# Editing a minibinder against a Conexibacter PAS domain-containing protein

The target is a PAS domain-containing protein from Conexibacter.

Target sequence: MSSSRAHLQLVPSTAEAARPHRWFCGRCGSPSPHGHVPPPFSRGCETCGLGILVEAPADLAPAPGDAFLLVDRTLAVQTLSDAAAQLLGVDAAAAVGRPVAELLCAADAEAPGAEPLGAAIMHAAGGEDEPLHVTVRPADVFGVRMRLRVGACGPPRAALLVVE

Starting minibinder: HRILNYRLDLYLAREDGVRRAYTVLADAPEDMSIDEILDQALEFVADRFIDDPGTYNVYAEIELIVDGVVVGTTPLVKELTVTERHR

A model of the two together, with the target as the first chain:
């Protein structure tokens, strides 16, 4: 009988309790109809037909038409909005799976070797609710600076990067 | 027998908007299936941290960790029913 047990341990969280959250399309930013939690097997976006509904704190979530990206814990792009694709000069479908560093880099690193964008992504993808702000630029463009707010979203758990 | 290390990201949502999110570390024998690991993790969090009875949609990601590196990720979806305590 292979009825062995796993040793289980909860990872503690310092996240603020009970912040309002909302569901939105991870591709187009459209809010979930009526603000409802989508059914588990039916998370497709009815507005654009291309994205999957995800959840984030309401004050972090993008509006439709905002430039935003979802980035996973491996620092790979999960998806990006059309506005983000236009801003970064990439095809949205071709960006999926690429390292985020090929598209964005920190603009105001205070020390050599500092990785403030990667650190913010890891913070968010680790489930920390506190949003961080990072100044970035497109990886191949000089003289352009953008402020990002970076925070947690999911499922699946990821970092949401919204251009402010 | 060998012990493998997993990280489970568990996201639980009821239709009425109640939500719970947990990260669970699991050290499990190599012959334990991913489904069994998930079931044990859900029982663990339900028994200790979920007081609101009802049926939750579970969105899980289960990562196998080797030497501090994620080497595989398995997404799973299921239902979890939490029953009311009468005391």
């Amino acid at each position: 009988m292979s009825s062995s047990r796993a040793h289980l341990q909860l990872v503690p969280s310092t996240a603020e309790a009970a912040r309002p959250h909302r569901w939105f399309c991870g591709r187009c930013g459209s809010p979930s109809p009526h603000g409802h939690v989508p059914p588990p097997f039916s998370r497709g976006c009815e507005t654009c037909g291309l994205g999957i509904l995800v959840e984030a704190p309401a004050d972090l979530a993008p509006a439709p038409g905002d430039a935003f990206l979802l980035v996973d814990r491996t620092l790979a792009v999960q998806t990006l909005s059309d506005a983000a694709a236009q801003l970064l000069g990439v095809d949205a479908a071709a960006a999926v799976g690429r390292p985020v560093a090929e598209l964005l880099c920190a603009a105001d690193a205070e020390a050599p070797g500092a990785e403030p964008l990667g650190a913010a992504i890891m913070h968010a993808a680790g489930g920390e609710d506190e949003p961080l702000h990072v100044t970035v630029r497109p990886a191949d463009v000089f003289g352009v600076r953008m402020r990002l707010r970076v925070g947690a979203c999911g499922p699946p758990r990821a970092a949401l990067l919204v251009v402010e | 027998h060998r012990i493998l290390n997993y990280r489970l990201d568990l996201y639980l949502a009821r239709e009425d908007g109640v939500r719970r999110a947990y990260t669970v570390l699991a050290d499990a024998p190599e012959d334990m299936s991913i489904d069994e690991i998930l079931d044990q993790a859900l029982e663990f969090v339900a028994d200790r941290f979920i007081d609101d009875p009802g049926t939750y949609n579970v969105y899980a990601e289960i990562e196998l960790i080797v030497d501090g590196v994620v080497v595989g990720t398995t997404p799973l979806v299921k239902e979890l029913t939490v029953t009311e305590r009468h005391r």

All structures and binding effects described here come from computation rather than measurement.

## R19A

R19, on the binder's second strand, forms a salt bridge with target E55 and a hydrogen bond with target H21, lying against both. Can alanine take its place?

The edit is predicted to be deleterious, and the starting design remains the running best. No reliable binding pose emerges. Alanine offers neither charge nor reach, so it probably removes a polar anchor.

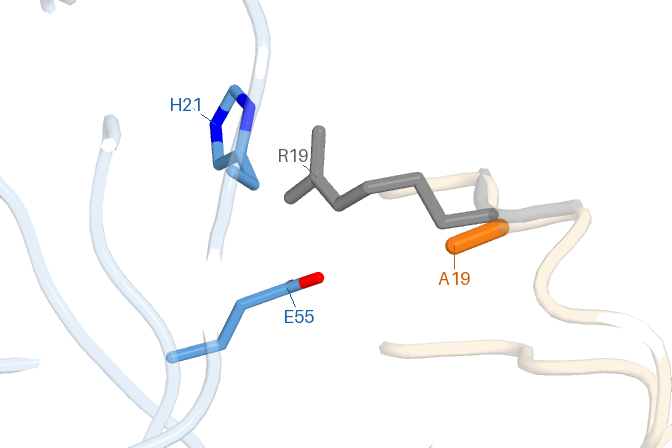
Binder edit R19A, overlaid on the earlier pose near target H21 and E55, with the old side chain gray, the new one orange and target residues blue. Each close-up shows one of several predicted models, with close polar atoms joined by dashes; the text counts only contacts that most of the models share.

## P29G

Farther along that strand, binder P29 only grazes target S4 and R5. What happens if it becomes glycine?

This candidate is inferior by the score and is set aside. Its placement on the target is uncertain, which so faint a contact hardly explains. Proline restricts the backbone while glycine frees it, so the cost may lie in the binder's own shape.

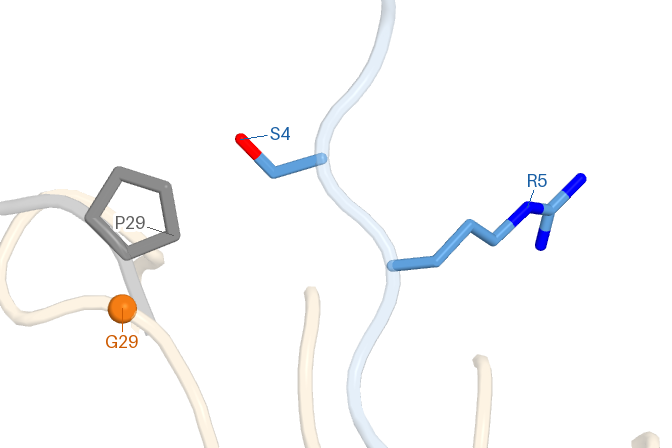
Binder edit P29G near target S4 and R5.

## A21F and F44W

Binder A21, on the second strand, has no lasting target contact, while F44, in the first helix, rests against target L8, Q9 and L10. How do larger aromatic side chains fare at both positions?

Together they are predicted to be beneficial, and the candidate becomes the running best. W44 keeps the same partners, and F21 reaches target E16 and R157. Salt bridges from binder D9 to target R157 and binder E61 to target R73 disappear. Extra buried surface may outweigh those losses, but neither edit can be credited alone.

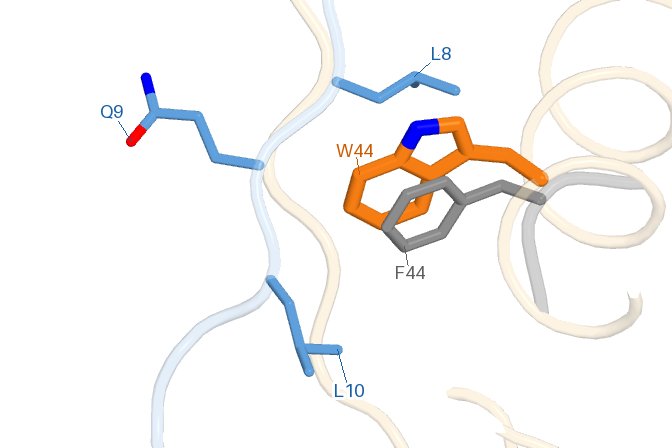
Binder edit F44W beside target L8, Q9 and L10.

## A13L

On the binder's first strand, A13 sits against target V37. What does a leucine do here?

It is far superior by the score and joins the running best. L13 nestles against target W23 and P155, and nearby binder Y11 adds contacts with target P156 and R157. The branched hydrocarbon probably fills space beside the tryptophan and proline rings that alanine's methyl group leaves empty.

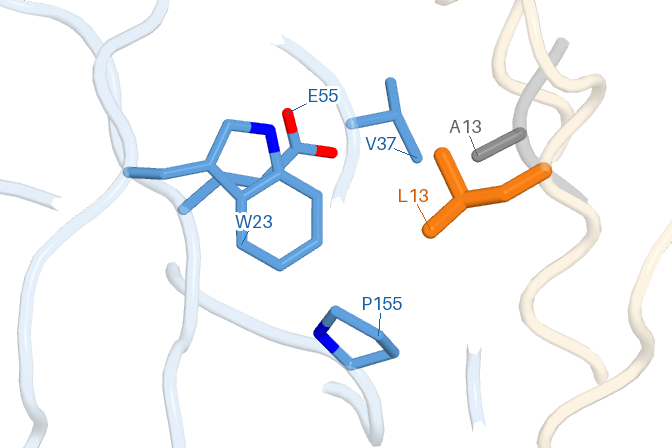
Binder edit A13L among target W23, V37, E55 and P155.

## G72A

G72 lies on the binder's fourth strand and makes no consistent contact with the target. Does adding a methyl group matter?

The edit is predicted to be neutral, so glycine stays. A72 also remains clear of the target, which suggests that the methyl has nothing to grip or obstruct there.

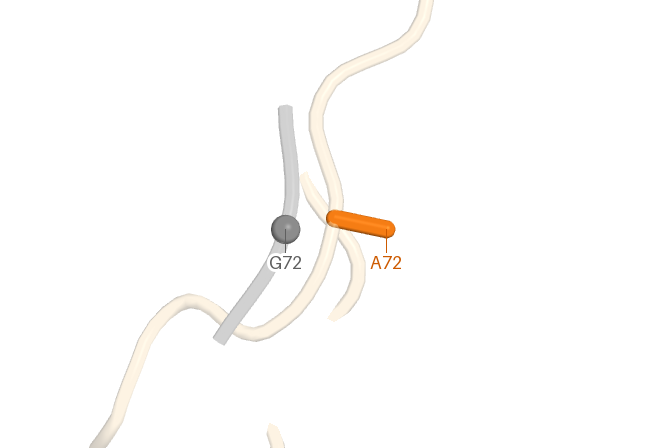
Binder edit G72A, with no target residue near enough to draw.

## E15A and E43Q

Binder E15, in a loop, brushes target V37, and E43, in the first helix, has no regular partner on the target. What follows from removing both negative charges?

The score is essentially unchanged, and neither edit is kept. A15 still brushes V37, and Q43 finds no partner. Elsewhere, binder D9 regains its salt bridge with target R157 and binder V70 meets target T74, without a net benefit. Both glutamates seem peripheral to the interface.

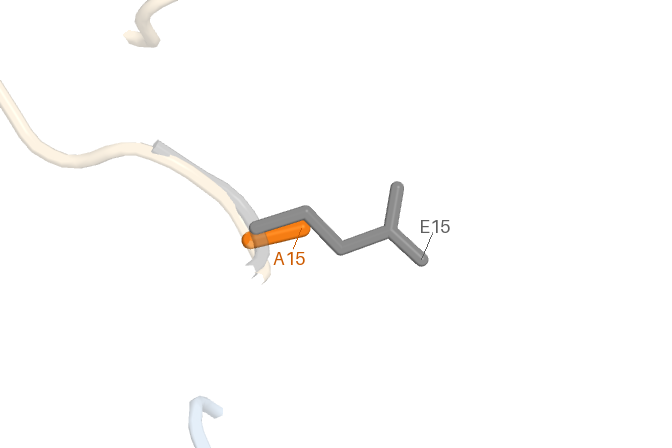
Binder edit E15A, with no target residue close enough to show.

## E15A and V69I

Here the edit to binder E15, at the fringe of target V37, is paired with one to V69, a fourth-strand residue with no steady target contact. How does this combination compare?

It is predicted to be neutral, leaving the running best as it is. A15 only skims V37, and I69 gains no contact. Since both candidates carrying E15A hold level, that glutamate appears dispensable.

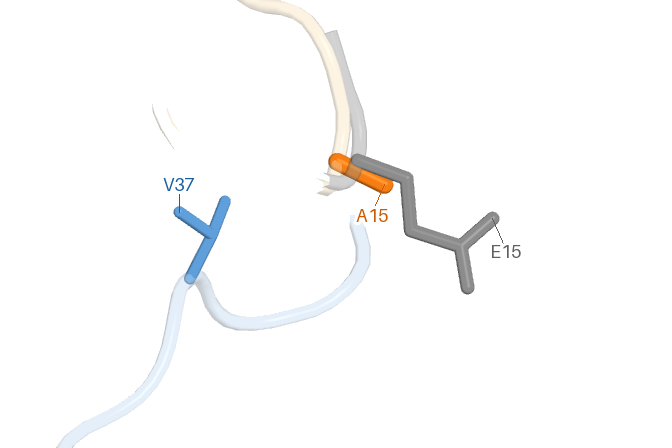
Binder edit E15A near target V37.

## R7L

R7, on the binder's first strand, lies against target R73, bringing two positive charges close together. What is the effect of an uncharged leucine?

The candidate is inferior by the score, and arginine is retained. L7 makes only glancing contact with target V11 and R73, although the bridge from binder D9 to target R157 returns. Arginines can stack despite their shared charge, and that packing may be worth more than relief from repulsion.

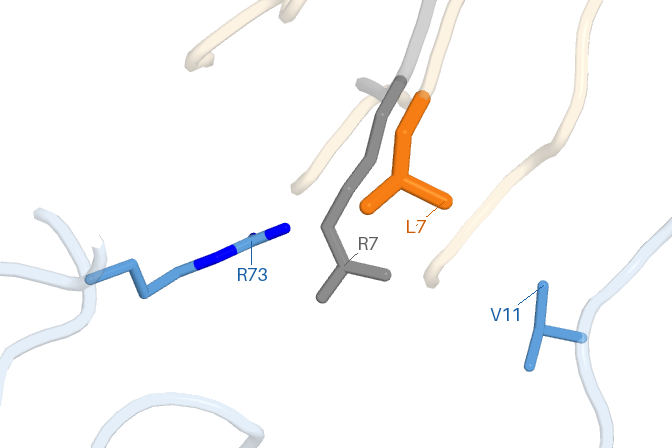
Binder edit R7L near target V11 and R73.

## Y11V and V70W

Binder Y11, on the first strand, hydrogen-bonds to target E55 and lies along target G154, P155, P156 and R157. Binder V70, on the fourth strand, has no stable target contact. What if the first shrinks and the second grows?

The pair is predicted to be strongly deleterious and is discarded. No convincing pose is found. Valine lacks tyrosine's broad ring and hydroxyl, making it the likelier cause, though the bulky W70 could also contribute.

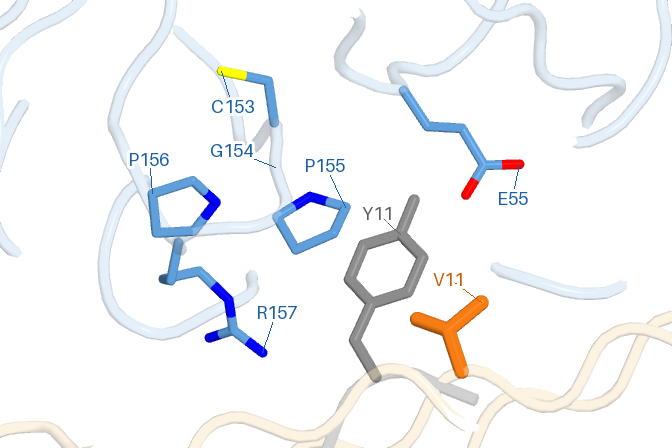
Binder edit Y11V beside target E55 and the stretch from C153 to R157.

## F21M and E61T

Binder F21 leans on target R157, and E61, on the third strand, leans on target P156. How do methionine and threonine compare?

This candidate is superior by the score, and both edits enter the running best. Each new side chain only lightly touches its predecessor's partner. Meanwhile, binder D9 forms a salt bridge with target R157, and binder Y59 reaches target P156 as binder Y11 leaves it. The edits may give their neighbours room to settle, but their shares cannot be separated. The D9 bridge alone is an unlikely explanation, since it also appears in candidates that do not improve.

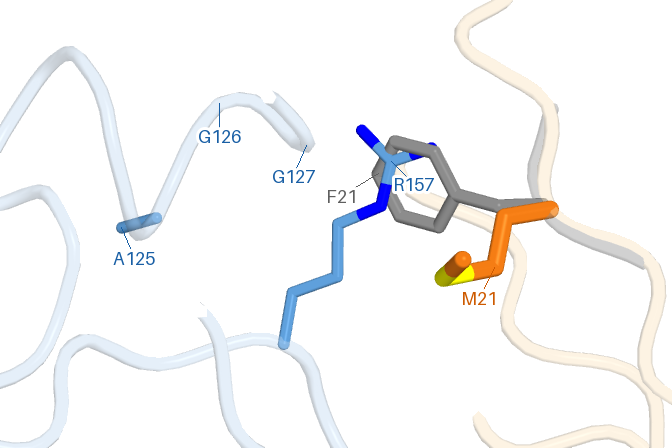
Binder edit F21M near target A125, G126, G127 and R157.

## Y22D

Y22, on the binder's second strand, rests on target L10. Can a small, charged aspartate serve there?

Y22D is predicted to be highly deleterious and is not carried forward. The binder shifts, with D22 forming a salt bridge to target R43 and a hydrogen bond to the backbone of target F41. Binder Y11 loses target G154 and P155, and binder R7 loses its packing on target R73. Aspartate is a poor partner for leucine, and its new polar contacts apparently cannot repay the lost packing.

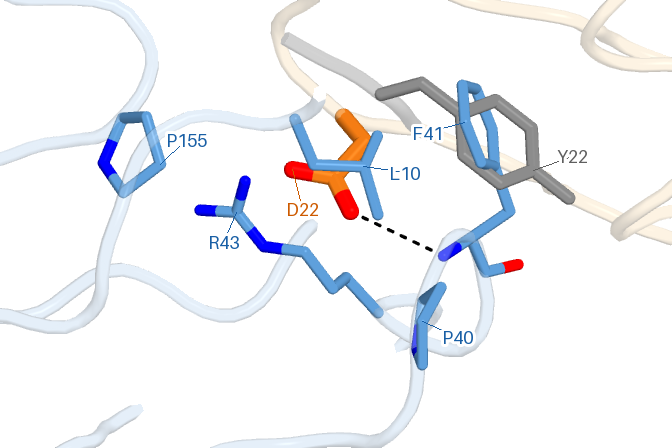
Binder edit Y22D, with the old binder overlaid on the new pose, near target L10, F41 and R43.

## Y11E and Q40K

Binder Y11 hydrogen-bonds to target E55 and touches target G154, P155 and R157. Binder Q40, in the first helix, hydrogen-bonds to the backbone of target S4 and A6 and lies against target R5. What comes of placing charges at both sites?

By the score the result is far inferior, so both edits are dropped. The modelled complex has no dependable pose. Either edit could be responsible: E11 would put a negative charge near target E55, and K40 a positive one near target R5, each at the expense of existing hydrogen bonds.

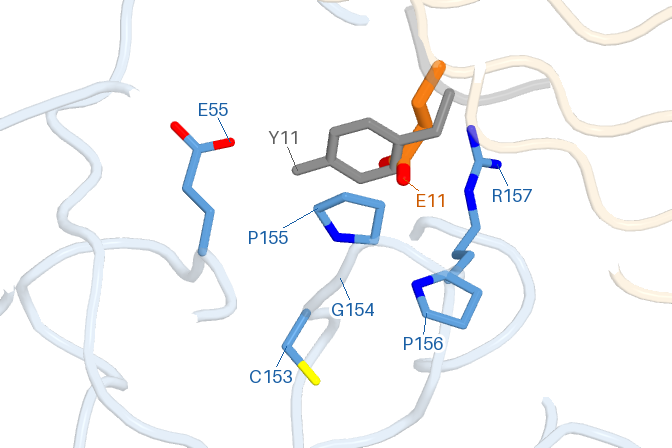
Binder edit Y11E beside target E55 and residues C153 to R157.

## L13A

Binder L13 now contacts target W23, V37 and P155. With positions 21 and 61 changed since it was introduced, what does a return to alanine do?

The reversal is predicted to be strongly deleterious, and leucine stays. A13 manages only a faint contact with V37. Binder Y11 loses its packing on target E55, and binder D9 switches its salt bridge from target R157 to R73. Tested alone in both directions, leucine appears to fill the hydrophobic patch and help seat its neighbours.

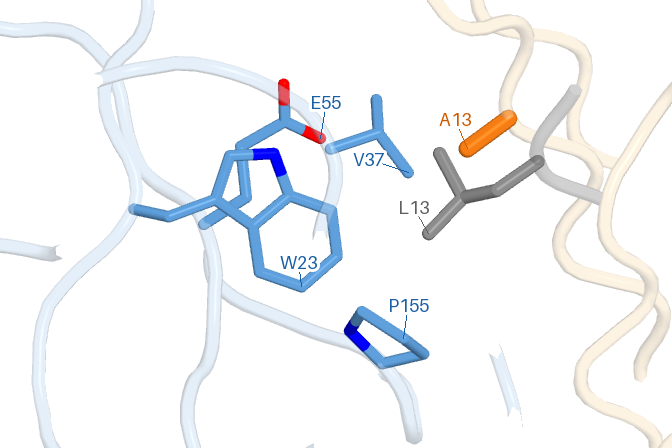
Binder edit L13A among target W23, V37, E55 and P155.

## V24Q and Y59R

Binder V24, on the second strand, meets target L8. Binder Y59, on the third, sits among target P40, R43, P155 and P156. How do glutamine and arginine suit these surroundings?

The candidate is far inferior by the score and is passed over. It cannot be placed on the target with confidence. Glutamine would bring a polar amide to a leucine, while arginine would replace a ring among prolines with a positive charge near target R43. Either mismatch, or both, may be the cause.

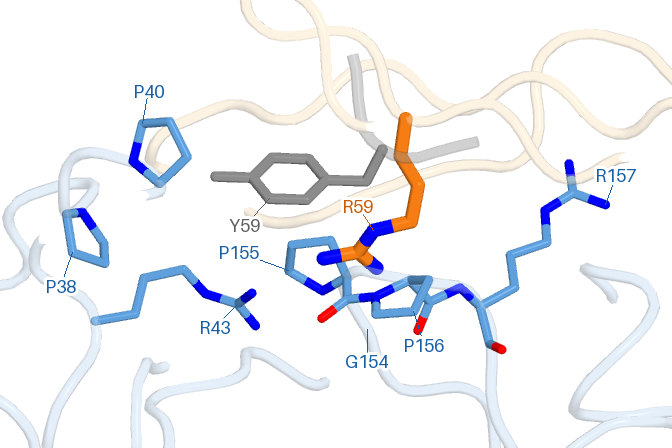
Binder edit Y59R, overlaid on the earlier pose, near target P40, R43, P155 and P156.

## M21N

Binder M21 has only a slight contact with target R157. Does a shorter, polar asparagine make a difference?

The predicted effect is neutral, and methionine remains in the running best. N21 touches R157 just as lightly, suggesting that little depends on methionine's hydrophobic character here.

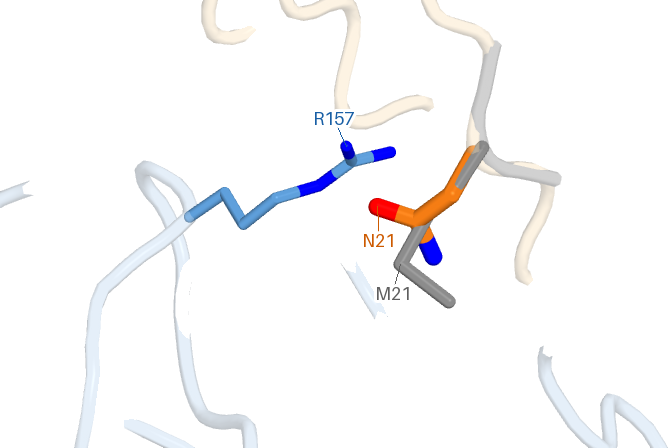
Binder edit M21N near target R157.

## R14L and M32Q

R14, on the binder's first strand, just reaches target V37, while the binder's loop residue M32 lies against target S4 and R5. What happens when the first turns hydrophobic and the second polar?

The combination is predicted to be markedly deleterious and is not adopted. L14 hardly engages V37, and Q32 trades methionine's packing for a hydrogen bond to the backbone of S4. Binder Y11 also loses target R157, and binder Y59 loses target P156. Reduced packing is a plausible reason, but the two edits are not tested separately.

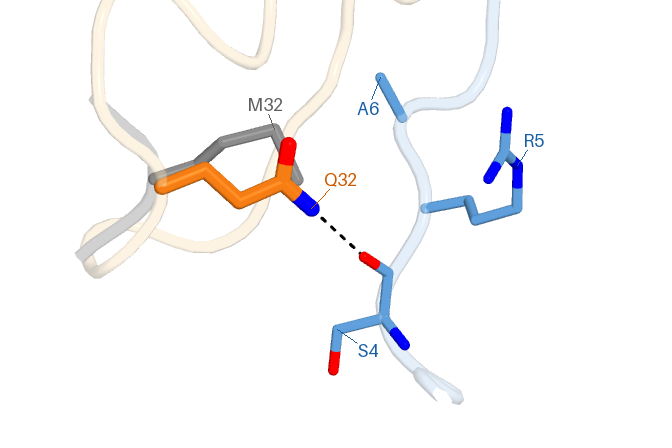
Binder edit M32Q near target S4, R5 and A6.

## The resulting design

The best design overall carries A13L, A21M, F44W and E61T. It is far superior to the start by the score, and its interface is predicted with confidence.

Final sequence: HRILNYRLDLYLLREDGVRRMYTVLADAPEDMSIDEILDQALEWVADRFIDDPGTYNVYATIELIVDGVVVGTTPLVKELTVTERHR

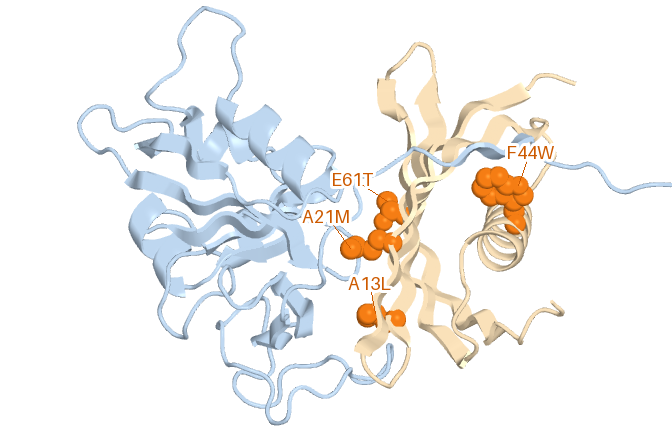
The whole final complex, with the target pale blue, the binder pale orange and side chains that differ from the start as orange spheres.

## What this target wants from a binder

The predictions favor a binder that pairs a strand with the target's N-terminal segment, with backbone hydrogen bonds from binder T23, L25 and D27 to target V11, Q9 and H7. Hydrophobic side chains at binder positions 22, 24, 44 and 49 cover target L8 and L10, while binder M32 and Q40 hold target S4 to A6. Of these positions, only 22 is tested alone, and it prefers tyrosine to aspartate.

The clearest predicted gain comes from leucine at binder position 13, against target W23, V37 and P155. Binder R19 supplies a favored positive charge for target E55, and binder R7 does better than leucine beside target R73. Tyrosines at binder positions 11 and 59 suit the proline-rich surface around target P155, though that evidence comes from paired edits. Binder positions 15, 21, 43, 69 and 72 look tolerant of modest changes.

The predictions argue against trimming binder positions 13 or 19 to alanine, replacing binder P29 with glycine, or giving up established hydrophobic packing for charged or polar groups, even when a new salt bridge or hydrogen bond forms.